Student: The target is a bacterial acetyltransferase-like isoleucine patch superfamily enzyme: MRTPLPVDDLPVGCGISAAEFAALTCYCNASDNGPDDERRARLLGFGNGVKVAPGAIIRIGDNEIGENSFIGLYAYLNGDVRIGRNVLIGPHCSLLAGNHRFDPATQAFTRRDLARPITVGDGTWLGSGCTVTNGVAVGRCNLICANAVITRDTPDYAIMAGTPARQIGRIDPETGDYIWFDRKTEESR

The starting nanobody, numbered sequentially along its chain, is: EVQLVESGGGLVQPGGSLRLSCAASGVTSSSTVMGWFRQAPGKGREFVATHRRSRRTSRTNYADSVKGRFTISRDNAGNSVYLQMNSLRAEDTAVYYCLFLVQIDDYDGGQRMYWGQGTQVTVSS

Computed backbone of the complex, before any changes:
Amino acid sequence: MRTPLPVDDLPVGCGISAAEFAALTCYCNASDNGPDDERRARLLGFGNGVKVAPGAIIRIGDNEIGENSFIGLYAYLNGDVRIGRNVLIGPHCSLLAGNHRFDPATQAFTRRDLARPITVGDGTWLGSGCTVTNGVAVGRCNLICANAVITRDTPDYAIMAGTPARQIGRIDPETGDYIWFDRKTEESR
Amino acid sequence: EVQLVESGGGLVQPGGSLRLSCAASGVTSSSTVMGWFRQAPGKGREFVATHRRSRRTSRTNYADSVKGRFTISRDNAGNSVYLQMNSLRAEDTAVYYCLFLVQIDDYDGGQRMYWGQGTQVTVSS
């Protein structure tokens, strides 16, 4: 249905028209993990098999996204972000290849200053809400648990969790089994 | 105001060649993507080819149906894109549209998508 919502039915503080609100609601629910998400990726100039879900924001033109990778709902890629092949980026992930330096003369952070690339190795899955900070290299075939904040490079086949993230296990490349490093640490939180 | 104008379409025999051009005016910043899409009568607009350029690399992507027959290229000044179409077939008949994705804000990385008006390509005996 395309009937505009009455003004009085709009959320308090909404700065968009009823038609825009309805269209945005439909757009956010339109990810098909298929042809539409692939079409969205092609409009951004990415290769075959790349899928970009609705609401994902890919800024600054140095991004690379390898074949068959999925950029999830509302993911934010800013700066020189290099995604490998067969990578799954969960919803609301932020990959932020940018930095601001504190300037003691002004007692404030500079505008964009030094940016170093972020890389995400082939086969990695970033769970929902993960953050990767400036200059980090995430290894191949990682499982990055939901809401993890990755501030340092990770080895291949790592299982990472926490804020800031630490390695809590690994994936056996032959069996696919998860091998946990410290059961007592996992049980404590 | 950014405007994109396609040229080079026309009527050609099967097996023939055409070269499409798209020139942009009013562009004041770099284009990260230049590409070609096409639309046959009664069908949706479909991907043909793109050229994506970053500081480090450039990459071309082609629809499977045109690989080996079509070649995308761009002017080094960044304001024109071309499509060399060889070994044309009846199924290549369509209106061809160029696409530019132009970076409009270096600070925020904002981008805007522009489409041309289209140029007709007809492949017929």

Tutor: All structures here are predicted, and the binding outcomes are computed from them rather than measured.

Student: Is L99I with L101F and G110H a gain-of-affinity combination?

Tutor: No, it sharply reduces predicted affinity, so the starting design remains the baseline. There, Leu99 and Leu101 of the binder's CDR3 rest against the target's helical Leu43 and Leu44, while binder Gly110 grazes target Arg59. The variant cannot be placed reliably, so any crowding by the reshaped side chains is only a guess.

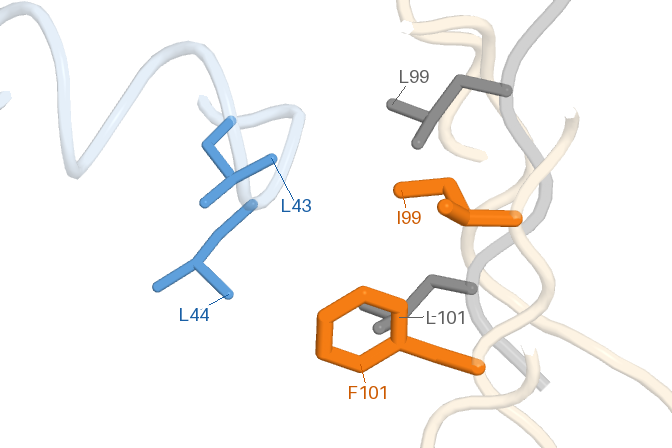
L101F and L99I are shown beside target Leu43 and Leu44, with old side chains gray, new ones orange and target residues blue. Only one of the repeated predictions is pictured each time, with dashes for its possible hydrogen bonds; the discussion ignores those that don't recur across predictions.

Student: Is it true that T50S, L101F and G110L would leave binding unaffected?

Tutor: No, predicted binding drops. Thr50 in the binder's CDR2 ordinarily brushes target Arg42 and Gly45, but the new contacts are uncertain. Both variants containing L101F fall behind, hinting that a ring fits poorly beside target Leu44, although both also replace binder Gly110.

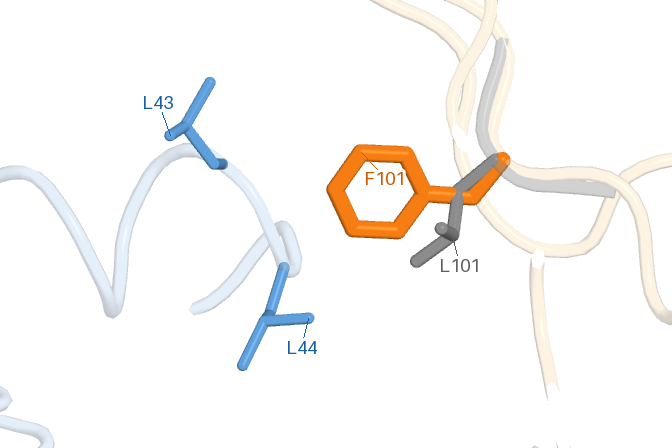
L101F is overlaid on the baseline pose near target Leu43 and Leu44.

Student: Suppose I say T57S, Q103L and Y107D would impair recognition of the target. True?

Tutor: True, modelled recognition is badly impaired. In the baseline, binder Thr57 hydrogen-bonds to target Glu64, binder Gln103 skims target Ile60 and Gly61, and binder Tyr107 leans on target Arg111. Aspartate might seem a good partner for arginine, but it gives up the ring's broad surface. No dependable pose emerges to show which change matters.

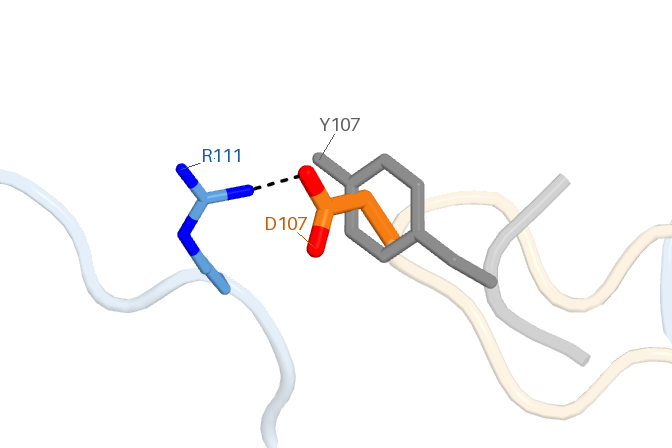
Y107D is shown beside target Arg111.

Student: Would the variant with R56N and Y107N be a stronger or a weaker candidate?

Tutor: Weaker, the prediction suggests. Binder Arg56, in CDR2, forms a salt bridge with target Glu64 but also lies against the like-charged target Arg82. Asparagine would remove both the attraction and the repulsion, while the other change takes the ring away from target Arg111. Where either asparagine settles is unclear.

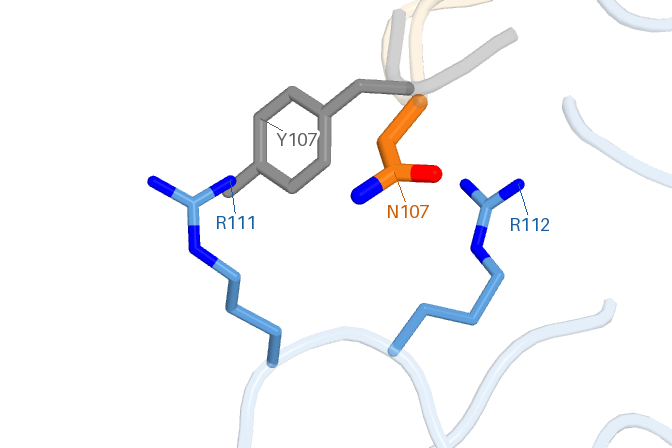
Y107N is overlaid on the baseline pose near target Arg111 and Arg112.

Student: Do S54Y, R55S, D108E and G109I weaken the interaction?

Tutor: Yes, they greatly weaken the predicted interaction. Binder Arg55 holds target Asp62 through packing, a backbone hydrogen bond and a salt bridge, and serine cannot supply that charge. Binder Ser54 lightly meets the same loop, while binder Asp108 bonds through its backbone to target Arg59, which binder Gly109 grazes. Losing the salt bridge may contribute, but the variant has no trustworthy placement.

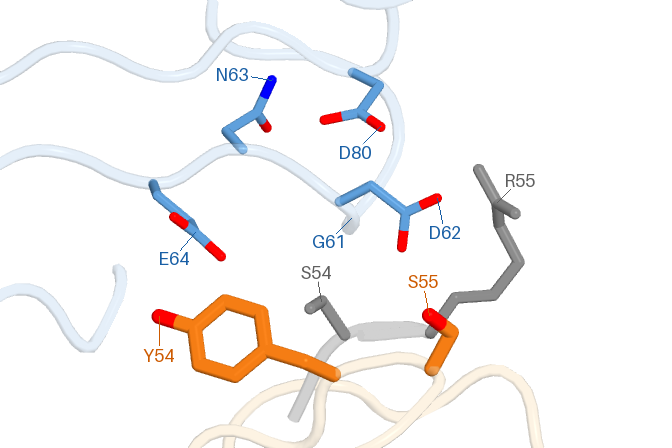
S54Y and R55S are overlaid on the baseline pose near target Gly61 through Glu64 and Asp80.

Student: Do S29A, T32I, S54V and G109Y make the binder stickier?

Tutor: Yes, it is predicted to be much stickier, and this becomes the baseline. Where glycine only grazes target Arg59, binder Tyr109 spreads across target Arg59, Ile60, Gly61, Gly79 and Asp80. Glycines leave their backbone exposed, which plausibly suits a flat ring. In CDR1, binder Ile32 gains packing on target Gly61 and Asp62, while position 29 still has no lasting contact. Binder Val54 now sits against target Glu64, and binder Arg52 adds hydrogen bonds to the backbone of target Gly61 and Asn63. No single change can take the credit.

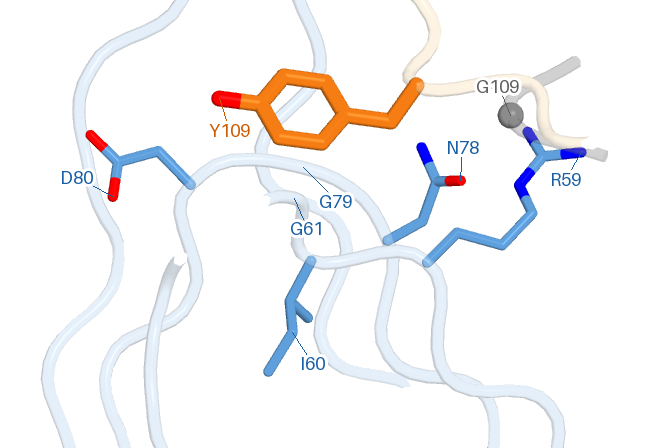
G109Y is shown with target Arg59 through Gly61 and Asn78 through Asp80.

Student: Do R59Y, L99S, Y109V and G110F bring a gain in affinity?

Tutor: No, computed affinity falls steeply. The binder's own Arg59, in CDR2, has a salt bridge with target Glu64 that tyrosine cannot keep, and valine probably covers less surface than binder Tyr109. Binder Leu99 and Gly110 make only glancing contacts in this baseline. Without a credible pose, these remain possible explanations.

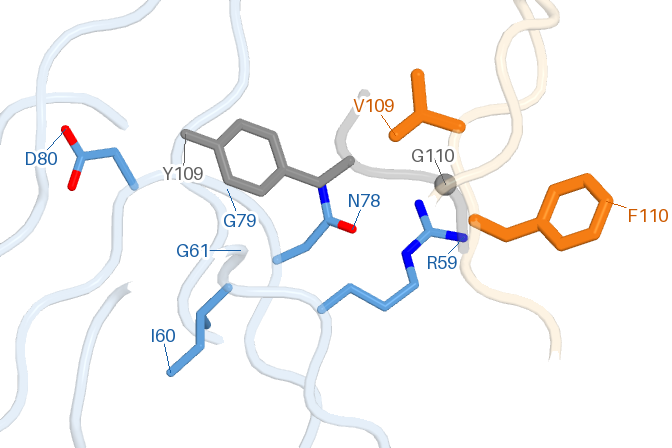
Y109V and G110F are overlaid on the baseline pose near target Arg59 through Gly61 and Asn78 through Asp80.

Student: Would L99Y and D108T leave binding unaffected?

Tutor: No, predicted binding rises, and both changes join the baseline. Binder Leu99 hardly reaches target Leu43, whereas Tyr99 presses against it and hydrogen-bonds to its backbone. Tyrosine's length and polar tip seem suited to this helix. Binder Thr108 keeps the backbone bond that aspartate makes to target Asn78 but loses the one to target Arg59. The tyrosine is the more visible gain, though its effect is not isolated.

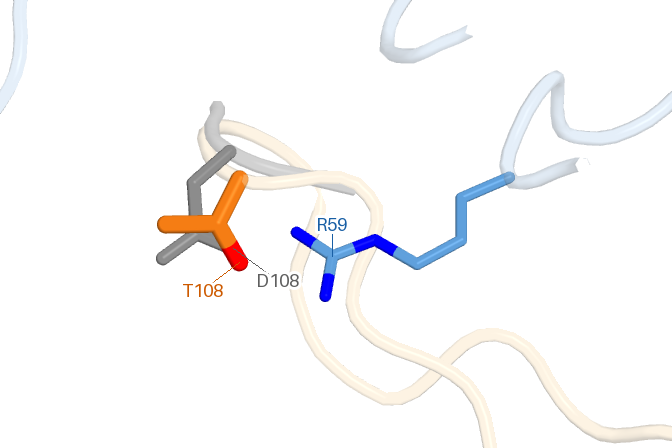
D108T is shown beside target Arg59.

Student: Is it true that S30K, Y107D and Q111N would impair recognition?

Tutor: Not true; predicted recognition stays about steady, and the baseline is kept. Binder Lys30 makes a salt bridge with target Asp62, where serine has no stable contact. Meanwhile, binder Tyr107's packing on target Arg112 and Asp113 dwindles to aspartate's light touch on Arg112. Binder Asn111 keeps glutamine's bond to the backbone of target Ile58 but loses its packing on target Arg59. Gains and losses may cancel.

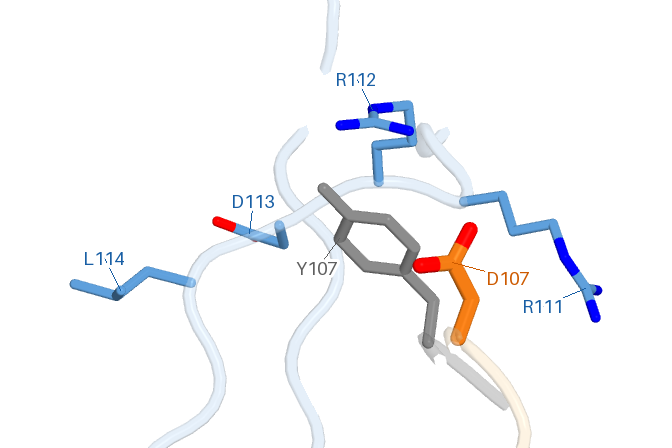
Y107D is shown with target Arg111 through Leu114.

Student: Would I32H, Y109N, G110Q and Q111I give a stronger or a weaker candidate?

Tutor: Far weaker, as modelled. Binder His32 keeps target Gly61 but loses Asp62. Binder Asn109 meets target Arg59 and bonds to Asn78, yet surrenders most of tyrosine's footprint. Binder Ile111 lies on target Ile60 in place of glutamine's bond to target Ile58, and binder Gln110 remains peripheral. The whole pose also shifts, and binder Arg52 loses its bond to target Leu44, so the damage may extend beyond the changed positions.

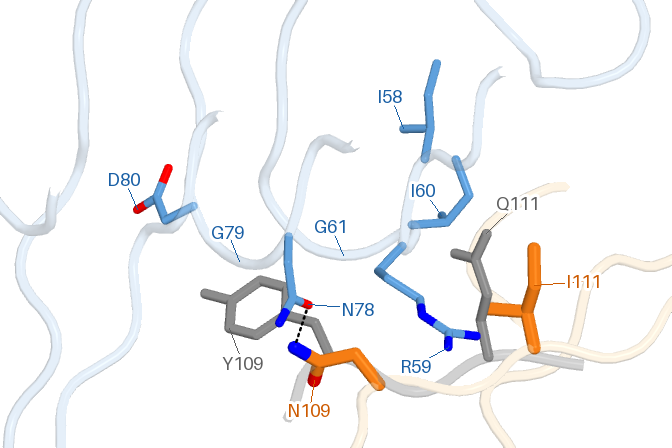
Y109N and Q111I are shown with target Ile58 through Gly61 and Asn78 through Asp80.

Student: Do V33Y, T50D and Y99I weaken the interaction?

Tutor: Yes, the computed interaction is much weaker, with no reliable docking. In the baseline, binder Val33 sits on target Leu44, binder Thr50 on target Gly45, and binder Tyr99 on target Leu43. This largely nonpolar patch may have little tolerance for extra bulk at 33 or a charge at 50, and isoleucine lacks the hydroxyl that tyrosine offers at 99.

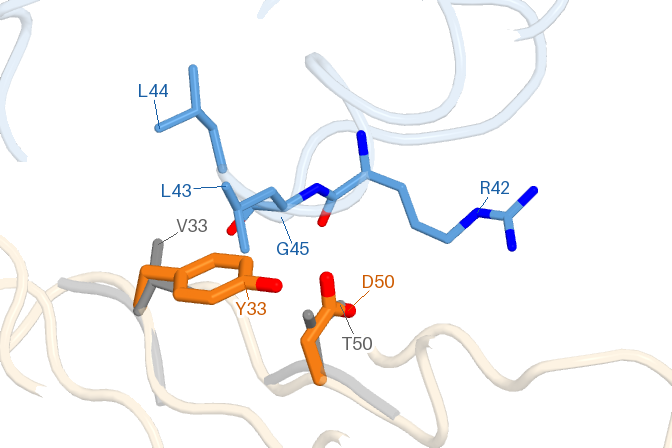
V33Y and T50D are overlaid on the baseline pose near target Arg42 through Gly45.

Student: Do R52T and Y107F make the binder stickier?

Tutor: No, it is expected to be less sticky. Binder Arg52 hydrogen-bonds to the backbone of target Leu44, Gly61 and Asn63 while lying over Gly45 and Phe46. Threonine bonds to target Gly45 and touches Asn63, but seems too short to reproduce that network. Binder Phe107 still packs, now on target Arg111 and Arg112 instead of Arg112 and Asp113. The lost arginine is a plausible cause, though either change could contribute.

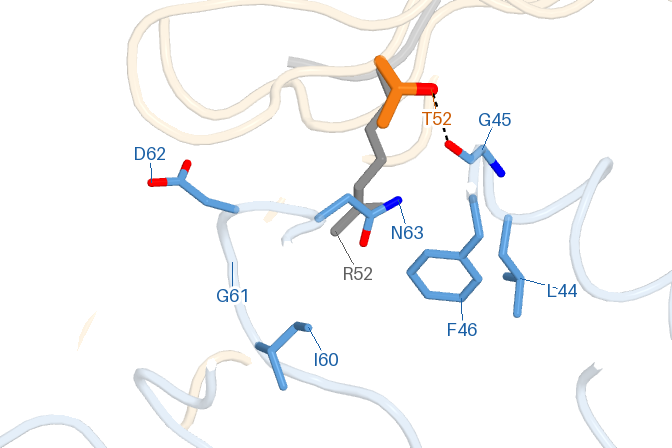
R52T is shown with target Leu44 through Phe46 and Ile60 through Asn63.

Student: Suppose I say S30K, S31V and Q111N would impair recognition. True?

Tutor: Not true; predicted recognition improves, and all three enter the baseline. Binder Lys30 again gains a salt bridge with target Asp62, and binder Asn111 preserves the bond to target Ile58. Elsewhere, binder Tyr107 gains a bond to the backbone of target Arg111, and binder Thr108 one to target Arg59. Compared with the earlier variant carrying S30K and Q111N, keeping Tyr107 may make the difference. So might S31V, though neither residue at binder position 31 has a steady contact to explain it.

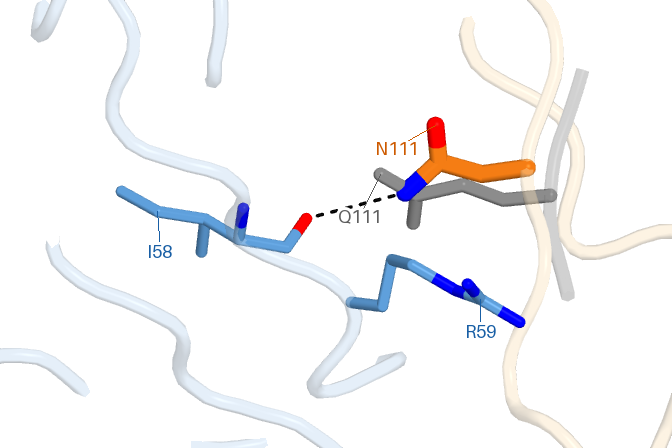
Q111N is shown beside target Ile58 and Arg59.

Student: Is Y107Q with Y109D a gain-of-affinity pair?

Tutor: No, it reduces predicted affinity. Binder Gln107 still rests on target Arg112 but lacks tyrosine's bonds to the backbone of target Asn99, Arg111 and Asp113. Binder Asp109 only brushes target Arg59, abandoning Ile60, Gly61 and Gly79. A charge opposite to that arginine's apparently cannot make up for the two rings.

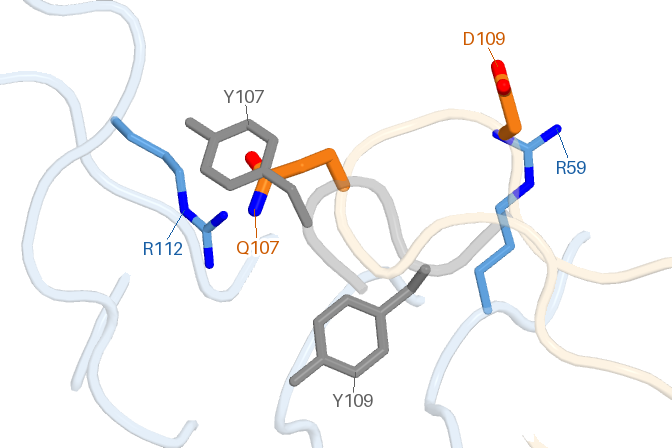
Y109D and Y107Q are shown near target Arg59 and Arg112, with the baseline binder overlaid on the variant's pose.

Student: Is it true that R53P, R59S and Y107V would leave binding unaffected?

Tutor: No, modelled binding drops. Binder Pro53 loses arginine's contact with target Asp62, and proline may also constrain CDR2. Binder Ser59 trades a salt bridge with target Glu64 for a hydrogen bond. Binder Val107 bonds through its backbone to target Arg112, replacing tyrosine's wider network. Each position gives something up, so the cost may be shared.

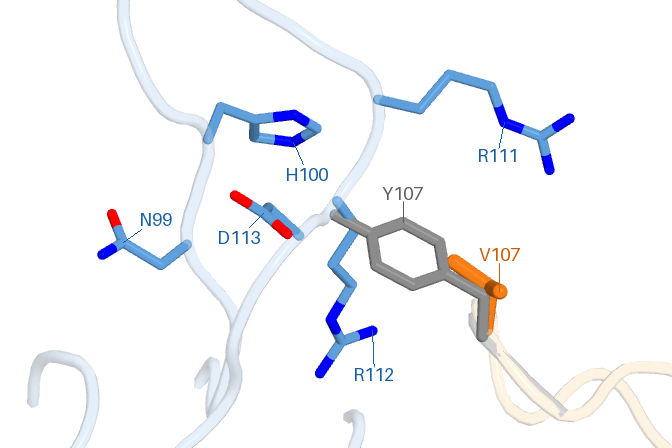
Y107V is shown with target Asn99, His100 and Arg111 through Asp113.

Student: Would the variant with R52I and R53Y be a stronger or a weaker candidate?

Tutor: Much weaker, by prediction. Isoleucine's side chain cannot donate hydrogen bonds, and binder Arg52's network shrinks to a faint contact with target Gly45. Binder Tyr53 scarcely reaches target Asp62, which arginine rests against, and binder Ile32 comes away from target Gly61 and Asp62. As with R52T, this suggests that the exposed target backbone favors a long donor.

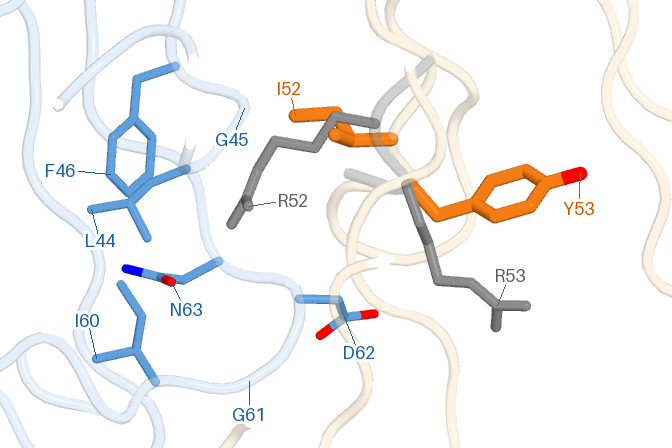
R52I and R53Y are shown with target Leu44 through Phe46 and Ile60 through Asn63.

Student: Do R55Y, T108A and Y109Q weaken the interaction?

Tutor: Yes, the predicted loss is large. Binder Tyr55 keeps the backbone-to-backbone bond with target Asp62, which needs no particular side chain, but loses arginine's bond to target Asn63 and salt bridge with target Asp80. Binder Ala108 lets go of target Arg59, while binder Gln109 retains only that residue from tyrosine's footprint. The hold probably loosens in both CDR2 and CDR3.

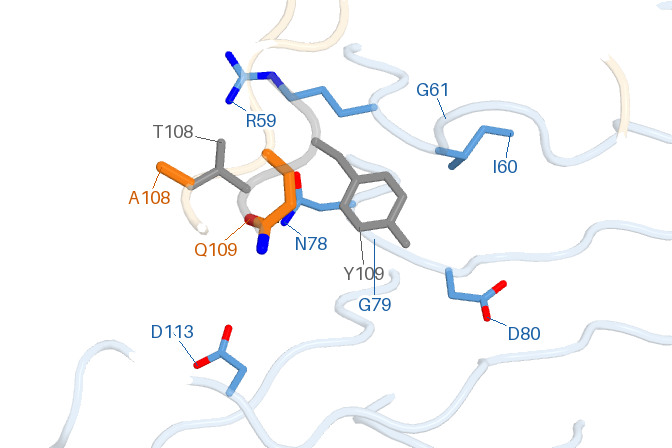
Y109Q and T108A are shown with target Arg59 through Gly61, Asn78 through Asp80, and Asp113.

Student: Do I32Y, R52E, Y99A and Y107R make the binder stickier?

Tutor: No, it is predicted to be far less sticky, and its placement is unresolved. Glutamate cannot donate binder Arg52's hydrogen bonds, and alanine lacks binder Tyr99's reach toward target Leu43. Binder Arg107 could repel target Arg111 and Arg112, while binder Tyr32 might crowd target Gly61 and Asp62, where isoleucine fits. These are inferences from the baseline's contacts alone.

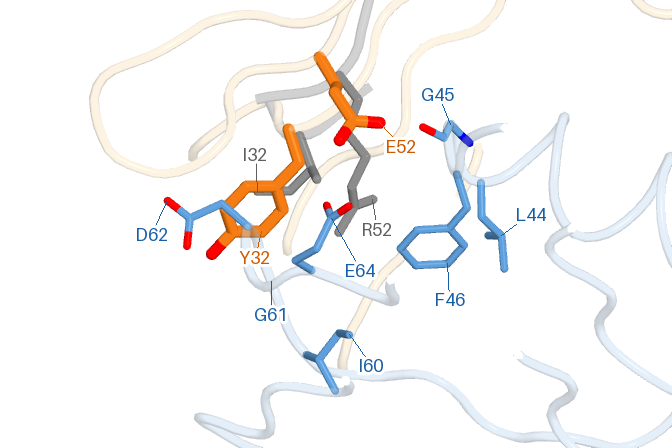
R52E and I32Y are overlaid on the baseline pose near target Leu44 through Phe46, Ile60 through Asp62, and Glu64.

Student: Which design comes out best overall?

Tutor: The one carrying S29A, S30K, S31V, T32I, S54V, L99Y, D108T, G109Y and Q111N. Its interface is confidently modelled, and it is predicted to bind far better than the start: EVQLVESGGGLVQPGGSLRLSCAASGVTAKVIVMGWFRQAPGKGREFVATHRRVRRTSRTNYADSVKGRFTISRDNAGNSVYLQMNSLRAEDTAVYYCYFLVQIDDYTYGNRMYWGQGTQVTVSS

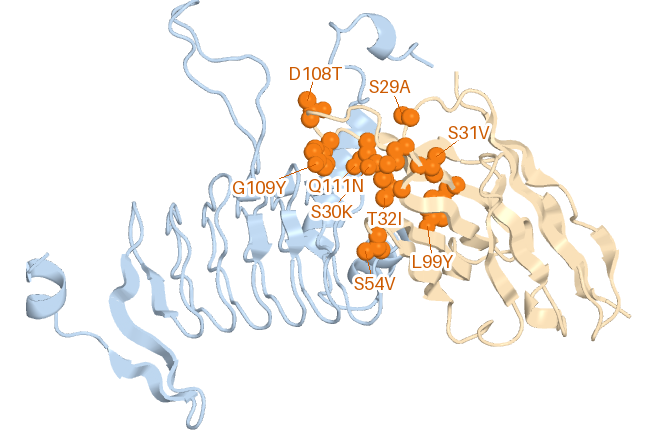
The whole final complex is shown with the target pale blue, the binder pale orange and side chains that differ from the start as orange spheres.

Student: What does this target want from a binder?

Tutor: The predictions favor nonpolar cover over target Arg42 through Gly45, supplied by binder Val33, Phe37, Phe47, Met113 and Trp115, with Tyr99 adding a hydrogen bond. They also favor side chains that engage exposed target backbone: binder Arg52 linking target Leu44 to Gly61 and Asn63, binder Tyr107 around target Arg111 through Asp113, and an amide at binder 111 for target Ile58. The surface around target Gly61 suits a broad ring at binder 109, with binder Ile32 alongside. The target's acidic Asp62, Asp80 and Glu64 pair with binder Lys30, Arg55 and Arg59, respectively.

The predictions disfavor shortening binder Arg52, replacing Tyr109 with smaller residues, stripping positive charge from CDR2, and adding rings at binder 33 or 101. Because the changes come in groups, each preference is an inference, and real binding remains unknown.